# Fitting a Minibinder to a Surface of Mixed Chemistry

When nonpolar side chains lie beside charged ones, a binder has to cover the former without stranding the latter away from water or a partner. That is the problem at this site on the SUF system NifU family Fe-S cluster assembly protein from Mesoplasma. The structures and binding outcomes here all come from a predictive model, and none has been measured.

Target sequence: MTRDMKHDRQLLMDHYTKPENKGFNPNQKGYQKRLKSDSCADELTIQILSHDNVIDEIKFEGSACVIATSSFDLLINLLKGKNYTEAMDLLTTYEDMIQTGNINEEKLQDLVIFSNVHKQKNRWKCAQLGANGVIEFINSENIEK

Starting binder, 63 residues: SMSEKEIYEMLQEMLDSLLEKMGVILSEGQKKRIVDIVFKEYLKNGLDDDDILDAFHKLIKQV

Co-folded model of the target and the binder:
């Protein structure tokens, strides 16, 4: 199926204006961390709930640009329910696309709308802000076990 | 490739869609001013959709 530029714009707008994963779960603490970008004024705080090396839920709060917000919201939708090995594979595949433009649509699905980010290095940190936060979480979990 | 007219109409449609999703109402004059600014930037530097939306959002906040 050929991607429709109008459909891609709507995905971008929807996940920026009404992200599905914005707003912390108030009933559970989970892992929480404030993330900062050197490239822009983006500030996100993430909340990750997990059990038995499975990501149950990722939420975020804060203020960020379109790329940082919409890409992370879409990425979270793919990460939920994955074990840490599967999540890391997805995260590294996503970051490879951001840095090189390599597209794996089977794995990345709607995230491929961000493939052109690779052409502008000043946007890489914003596009990877949330992803790097999740990678850091997984690495910290592996060290503590 | 897109003509300048097609680019301008695309920007108008993107702004209208963004305003609708944000629940923001602007006058036709306010919308024209915002589109004109982003249109000049688009012609000068080229903009991807995320750049256009970031620019629109910043300008909407300034109205």
């Amino acid at each position: 199926m050929t991607r429709d530029m109008k459909h891609d714009r709507q995905l971008l707008m929807d996940h920026y204006t009404k992200p599905e994963n914005k707003g912390f779960n108030p009933n559970q603490k989970g892992y929480q961390k404030r993330l900062k970008s050197d490239s822009c004024a983006d500030e996100l705080t993430i909340q990750i709930l997990s059990h038995d090396n499975v990501i149950d839920e990722i939420k975020f709060e804060g203020s960020a640009c379109v790329i940082a917000t919409s890409s992370f919201d879409l990425l979270i939708n793919l990460l939920k329910g994955k074990n840490y090995t599967e999540a890391m594979d997805l995260l590294t595949t996503y970051e490879d696309m951001i840095q090189t433009g390599n597209i794996n649509e089977e794995k990345l699905q709607d995230l491929v709308i961000f493939s052109n980010v690779h052409k502008q290095k000043n946007r890489w940190k914003c596009a990877q802000l949330g992803a790097n936060g999740v990678i850091e979480f997984i690495n910290s979990e592996n060290i503590e076990k | 490739s897109m003509s300048e007219k097609e680019i301008y109409e695309m920007l108008q449609e993107m702004l209208d869609s963004l305003l609708e999703k944000m629940g923001v109402i602007l006058s036709e004059g306010q919308k024209k001013r915002i589109v004109d600014i982003v249109f000049k930037e688009y012609l000068k530097n080229g903009l991807d959709d995320d750049d256009i939306l970031d620019a629109f959002h910043k300008l909407i906040k300034q109205v």

The binder's first helix lies along target Arg9, Met13 and Thr17. Its third helix reaches target Leu12, Tyr16 and Val66, while aspartates in and just before that helix pair with target Arg9 and Arg123. Each variant makes one substitution in the incumbent, the best binder so far.

## Phenylalanine in place of Leu53

With phenylalanine at this third-helix position, computed binding goes down. Leucine rests against target Leu12, Met13 and Val66, whereas the variant cannot be placed reliably. Both side chains are nonpolar, so the ring's bulk or shape may be the difficulty.

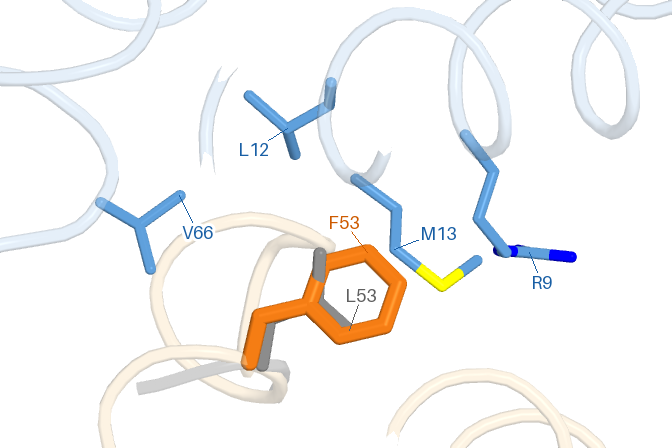
Phenylalanine (orange) in place of binder Leu53 (gray), with target Arg9, Leu12, Met13 and Val66 in blue. These views use one predicted model apiece and draw its polar contacts as dashes; the discussion ignores those that don't recur across predictions.

## Glutamine in place of Leu53

Glutamine at the same position comes out far behind in the prediction. No dependable pose emerges, but a polar amide would plausibly give up water on this nonpolar patch without finding replacement hydrogen bonds.

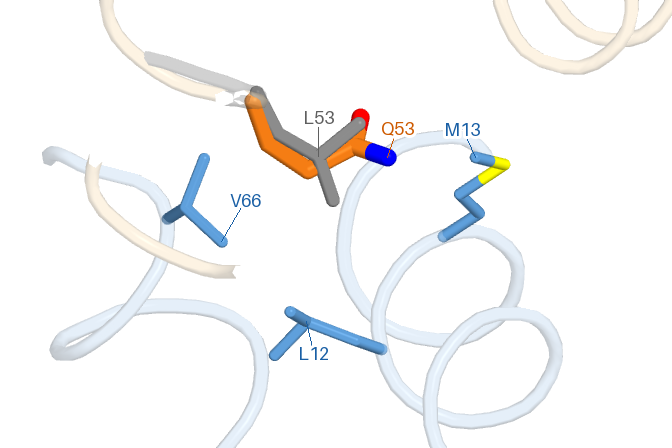
Glutamine in place of binder Leu53, overlaid on the incumbent's pose beside target Leu12, Met13 and Val66.

## Tryptophan in place of His57

Predicted binding is weaker with tryptophan at position 57. Histidine, on the third helix, lies against target Tyr16 and hydrogen-bonds to it. Tryptophan does both too, so the contacts leave the loss unexplained.

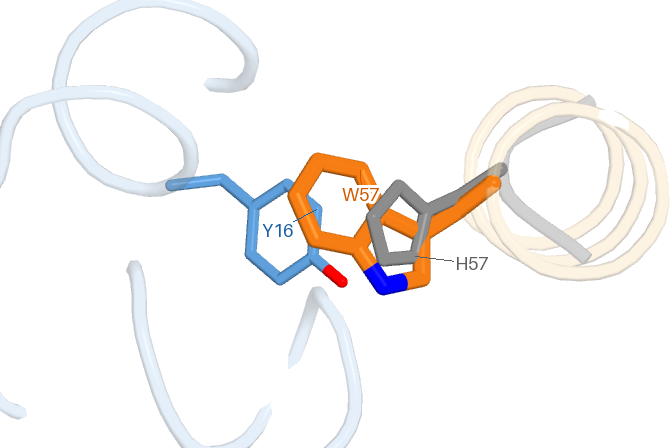
Tryptophan in place of binder His57, beside target Tyr16.

## Proline in place of His57

Proline here sends computed binding down. The variant's placement is uncertain, but proline cannot supply histidine's side-chain hydrogen bond to target Tyr16, and it may distort the helix.

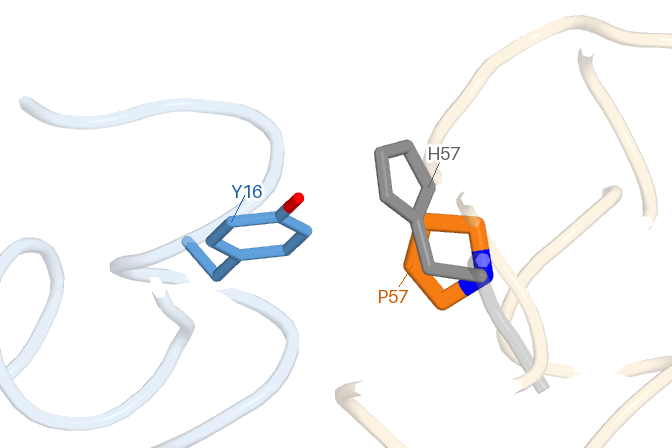
Proline in place of binder His57, with target Tyr16.

## Glutamate in place of Met22

Glutamate at position 22 makes predicted binding much weaker. This first-helix methionine only grazes target Thr17, and the variant has no trustworthy pose, so contacts explain little. A charge here might disturb the binder's own packing.

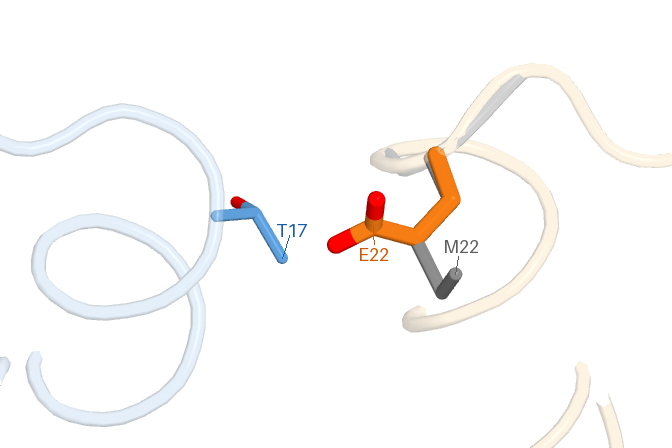
Glutamate in place of binder Met22, overlaid on the incumbent's pose near target Thr17.

## Proline in place of Lys21

With proline at position 21, computed binding drops sharply. Lysine lies across target Met13 and Thr17 and forms a salt bridge with target Asp14. The variant's pose is unresolved, but proline removes the charge and, lacking a backbone amide hydrogen, probably disrupts the first helix.

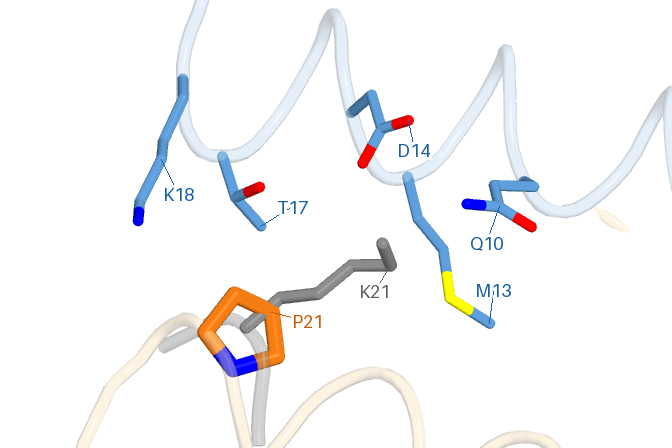
Proline in place of binder Lys21, superposed on the incumbent's pose with target Met13, Asp14 and Thr17.

## Glutamate in place of Asp49

The variant with glutamate at position 49 comes out behind in the prediction. Aspartate, early in the third helix, forms a salt bridge with target Arg9. Glutamate keeps the charge yet yields no reliable pose, suggesting that its extra methylene spoils the geometry.

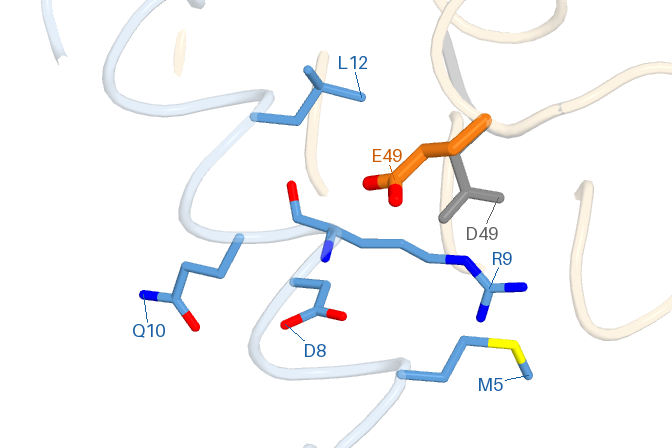
Glutamate in place of binder Asp49, overlaid on the incumbent's pose near target Asp8, Arg9 and Leu12.

## Leucine in place of Met14

Predicted binding is far weaker with leucine at position 14. Methionine reaches from the first helix to target Arg9 and Met13, while the variant cannot be positioned with confidence. Leucine is also nonpolar, so its particular shape may fit poorly here.

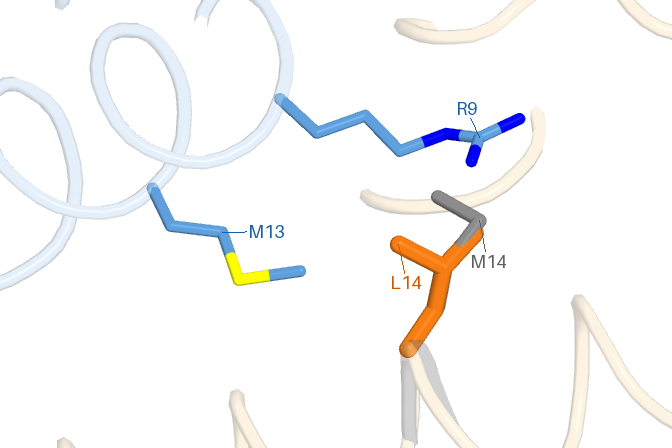
Leucine in place of binder Met14, superposed on the incumbent's pose with target Arg9 and Met13.

## Phenylalanine in place of Leu18

With phenylalanine at position 18, computed binding goes up. Leucine, on the first helix, only brushes target Met13 and Thr17. The ring rests against both and adds target Tyr16, while binder Met22 settles against target Thr17. The larger side chain appears to fill spare room, and this variant becomes the incumbent.

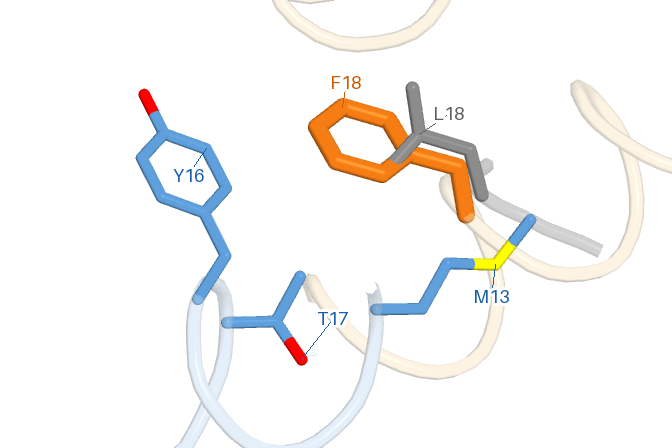
Phenylalanine in place of binder Leu18, with target Met13, Tyr16 and Thr17.

## Tyrosine in place of Asp48

Tyrosine at this loop position comes out ahead in the prediction. It trades a salt bridge with target Arg123 for contact with target Gln120, and binder Ser17 gains a hydrogen bond to target Gln10. The bridge may be dispensable because other binder aspartates lie near that arginine. Tyr48 joins Phe18 in the incumbent.

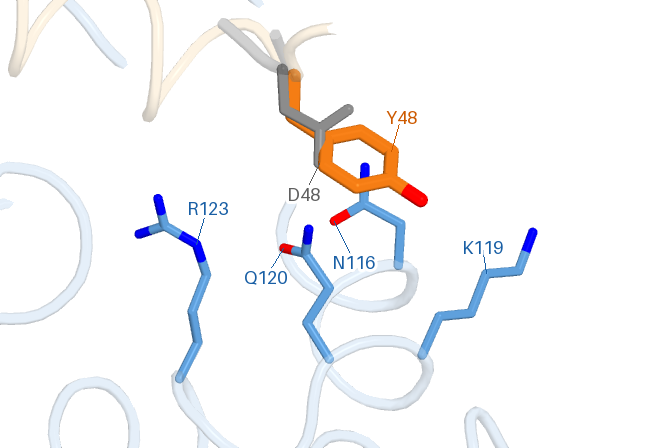
Tyrosine in place of binder Asp48, with target Asn116, Lys119, Gln120 and Arg123.

## Proline in place of Asp49

Computed binding falls steeply with proline at position 49. It still touches target Arg9 but cannot form aspartate's salt bridge, which suggests that contact alone is insufficient.

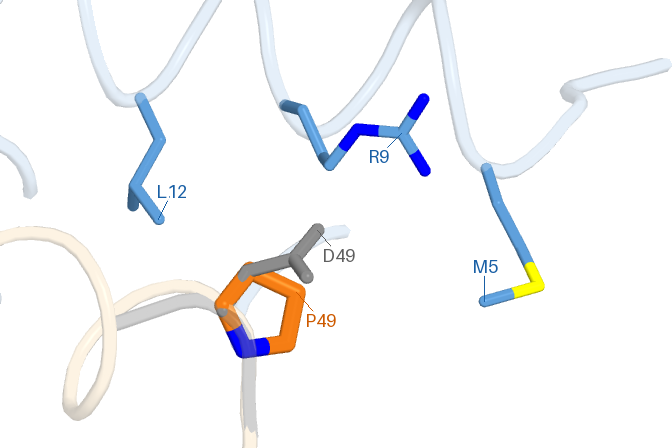
Proline in place of binder Asp49, with target Met5, Arg9 and Leu12.

## Glutamate in place of Asp54

Glutamate at position 54, in the third helix, weakens predicted binding. Both acids touch target Cys65 and Val66 and hydrogen-bond to the latter's backbone, and binder Lys21 gains packing against target Asp14. These contacts do not account for the decline, though a longer side chain may cost more to hold still.

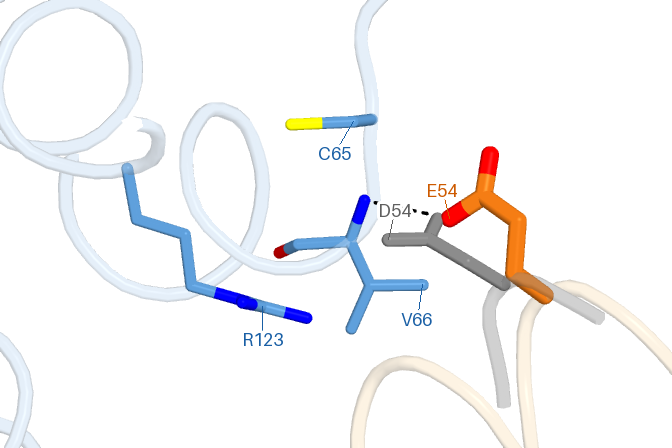
Glutamate in place of binder Asp54, with target Cys65, Val66 and Arg123.

## Tryptophan in place of Asp49

Tryptophan at position 49 comes out behind in the prediction. It spreads over target Met5, Asp8 and Arg9 but forfeits the salt bridge. Binder Met10, Met14 and Ser17 also lose their respective contacts with target Arg9, Met13 and Gln10, so the bulk may displace the first helix.

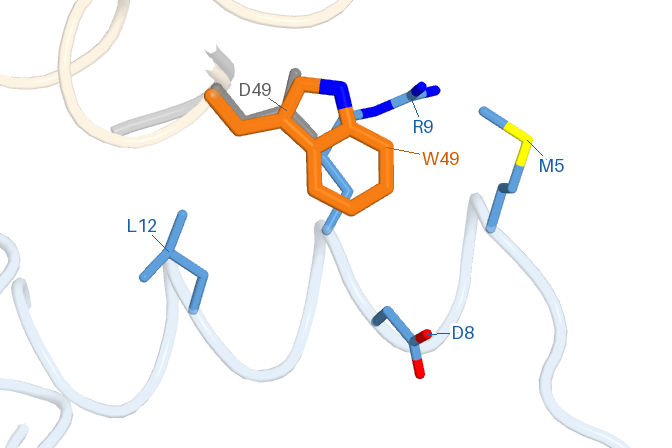
Tryptophan in place of binder Asp49, with target Met5, Asp8, Arg9 and Leu12.

## Glutamine in place of Asp49

Predicted binding is much weaker with glutamine here. It hydrogen-bonds to target Arg9 and the backbone of target Met5, and binder Asp54 gains a salt bridge with target Arg123. Apparently these do not make up for the lost charge pair at position 49.

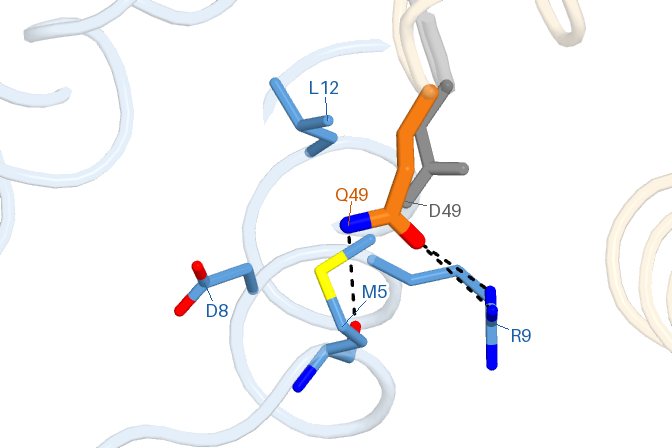
Glutamine in place of binder Asp49, with target Met5, Asp8, Arg9 and Leu12.

## Tryptophan in place of Asp50

With tryptophan at position 50, computed binding goes up sharply. The third-helix aspartate touches target Val66 and Ile67 and pairs with target Arg123. Tryptophan keeps the first two contacts, extends to target Phe114, Asn116 and Val117, and hydrogen-bonds to target Gln120. Its indole seems well suited to this largely nonpolar patch with a polar edge.

Other gains may contribute: binder Asp54 now pairs with target Arg123, binder Asp51 hydrogen-bonds to target Gln120, and binder Lys21 presses against target Asp14. The incumbent now carries Phe18, Tyr48 and Trp50.

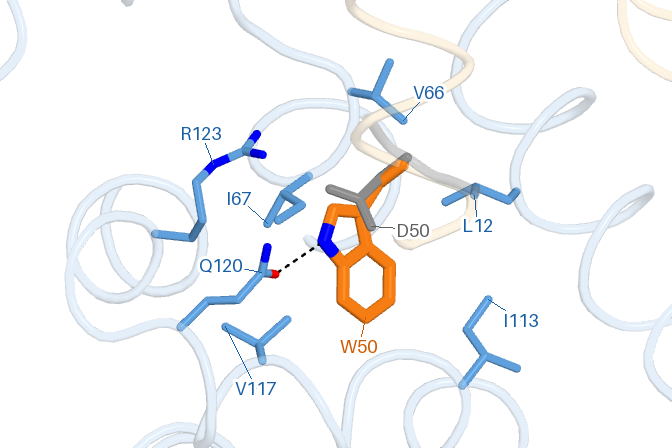
Tryptophan in place of binder Asp50, with target Val66, Ile67, Val117, Gln120 and Arg123.

## Aspartate in place of Ser17

Aspartate at position 17 leaves predicted binding about level. Like serine, it hydrogen-bonds from the first helix to target Gln10 and touches target Met13, though binder Lys21 loses its packing against target Asp14. The incumbent keeps serine.

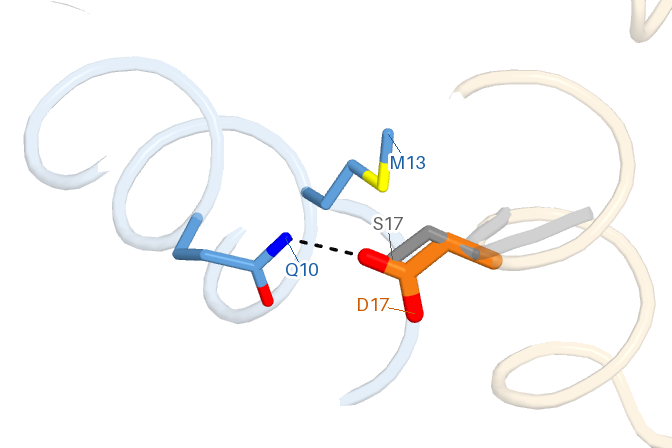
Aspartate in place of binder Ser17, with target Gln10 and Met13.

## Leucine in place of Met10

Computed binding is essentially unchanged with leucine at position 10. Either side chain on the first helix leans against target Arg9, so the two seem to do the same job. Methionine stays.

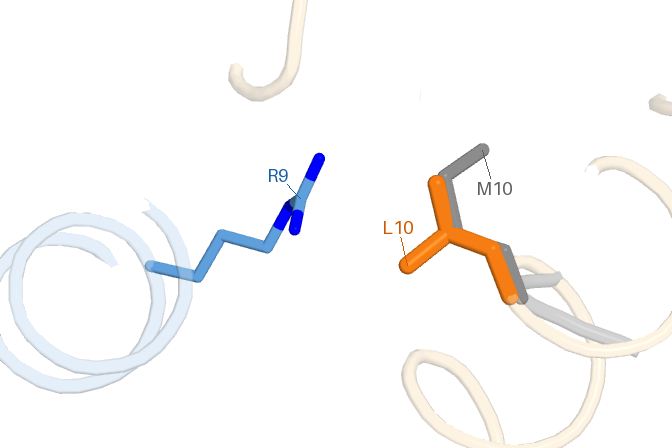
Leucine in place of binder Met10, beside target Arg9.

## Isoleucine in place of Met14

Isoleucine at position 14 comes out roughly even in the prediction. It preserves the contacts with target Arg9 and Met13 and is not carried forward. The contrast with leucine could reflect different branching or the changed incumbent, and these variants cannot separate the two.

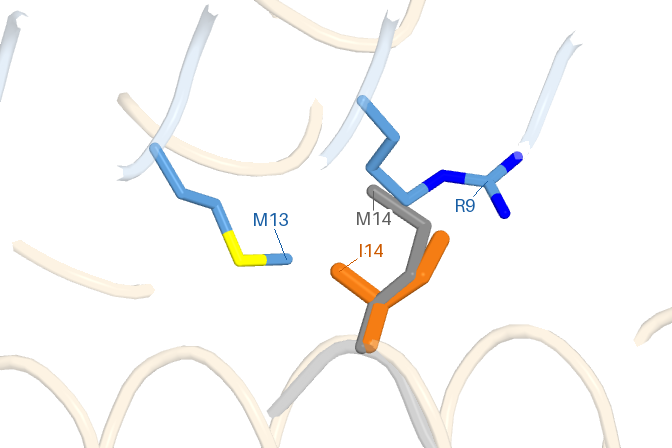
Isoleucine in place of binder Met14, with target Arg9 and Met13.

## Aspartate in place of Leu53

Predicted binding is far weaker with aspartate at position 53. It forms a salt bridge with target Arg9 but abandons target Leu12, Met13 and Val66. Binder Met14 gains a backbone hydrogen bond with target Arg9, while binder Met10, Met14 and Phe18 lose packing against target Arg9, Met13 and Thr17, respectively. A new charge pair seems poor compensation for so much lost packing.

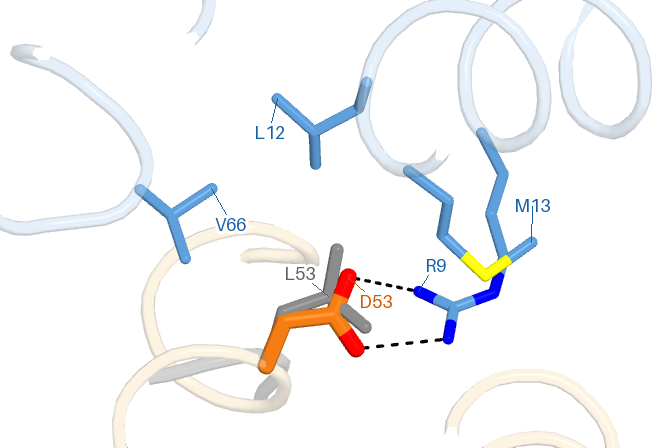
Aspartate in place of binder Leu53, with target Arg9, Leu12, Met13 and Val66.

## What this target wants from a binder

The best design combines Phe18, Tyr48 and Trp50. It comes out far ahead of the start in the prediction, with a confidently modelled interface.

Final binder sequence: SMSEKEIYEMLQEMLDSFLEKMGVILSEGQKKRIVDIVFKEYLKNGLYDWDILDAFHKLIKQV

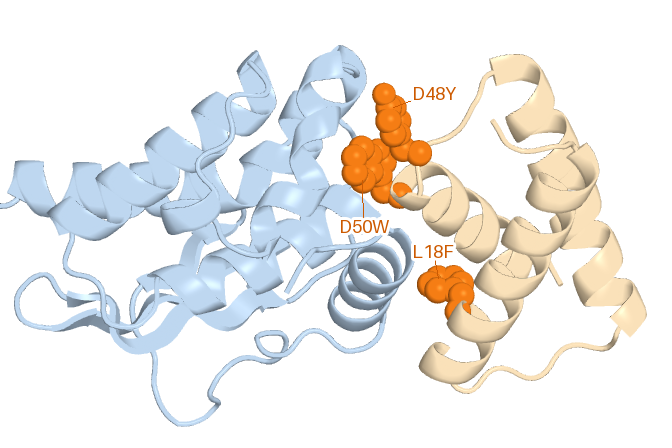
The final complex, with the target pale blue, the binder pale orange and the substituted side chains as orange spheres.

The predictions favor aromatic side chains at selected binder positions: Trp50 on the patch around target Val66, Ile67 and Phe114, Phe18 against target Met13, Tyr16 and Thr17, and Tyr48 beside target Asn116 and Gln120. They also favor keeping nonpolar Leu53 and Met22 in the binder.

Among the binder's polar residues, they favor short acids, with Asp49 facing target Arg9 and Asp54 at the backbone of target Val66. His57 is retained against target Tyr16, as is Lys21 against target Asp14, although that lysine is compared only with proline. In the final binder, leucine at 10, isoleucine at 14 and aspartate at 17 are each tolerated.

The predictions argue against proline at binder positions 21, 49 and 57, polar or bulkier residues at 53, glutamate at 22 or 54, tryptophan at 57 and, at least in the starting design, leucine at 14. Every replacement tried for binder Asp49 also falls behind, suggesting that target Arg9 is best met by a short, negatively charged side chain.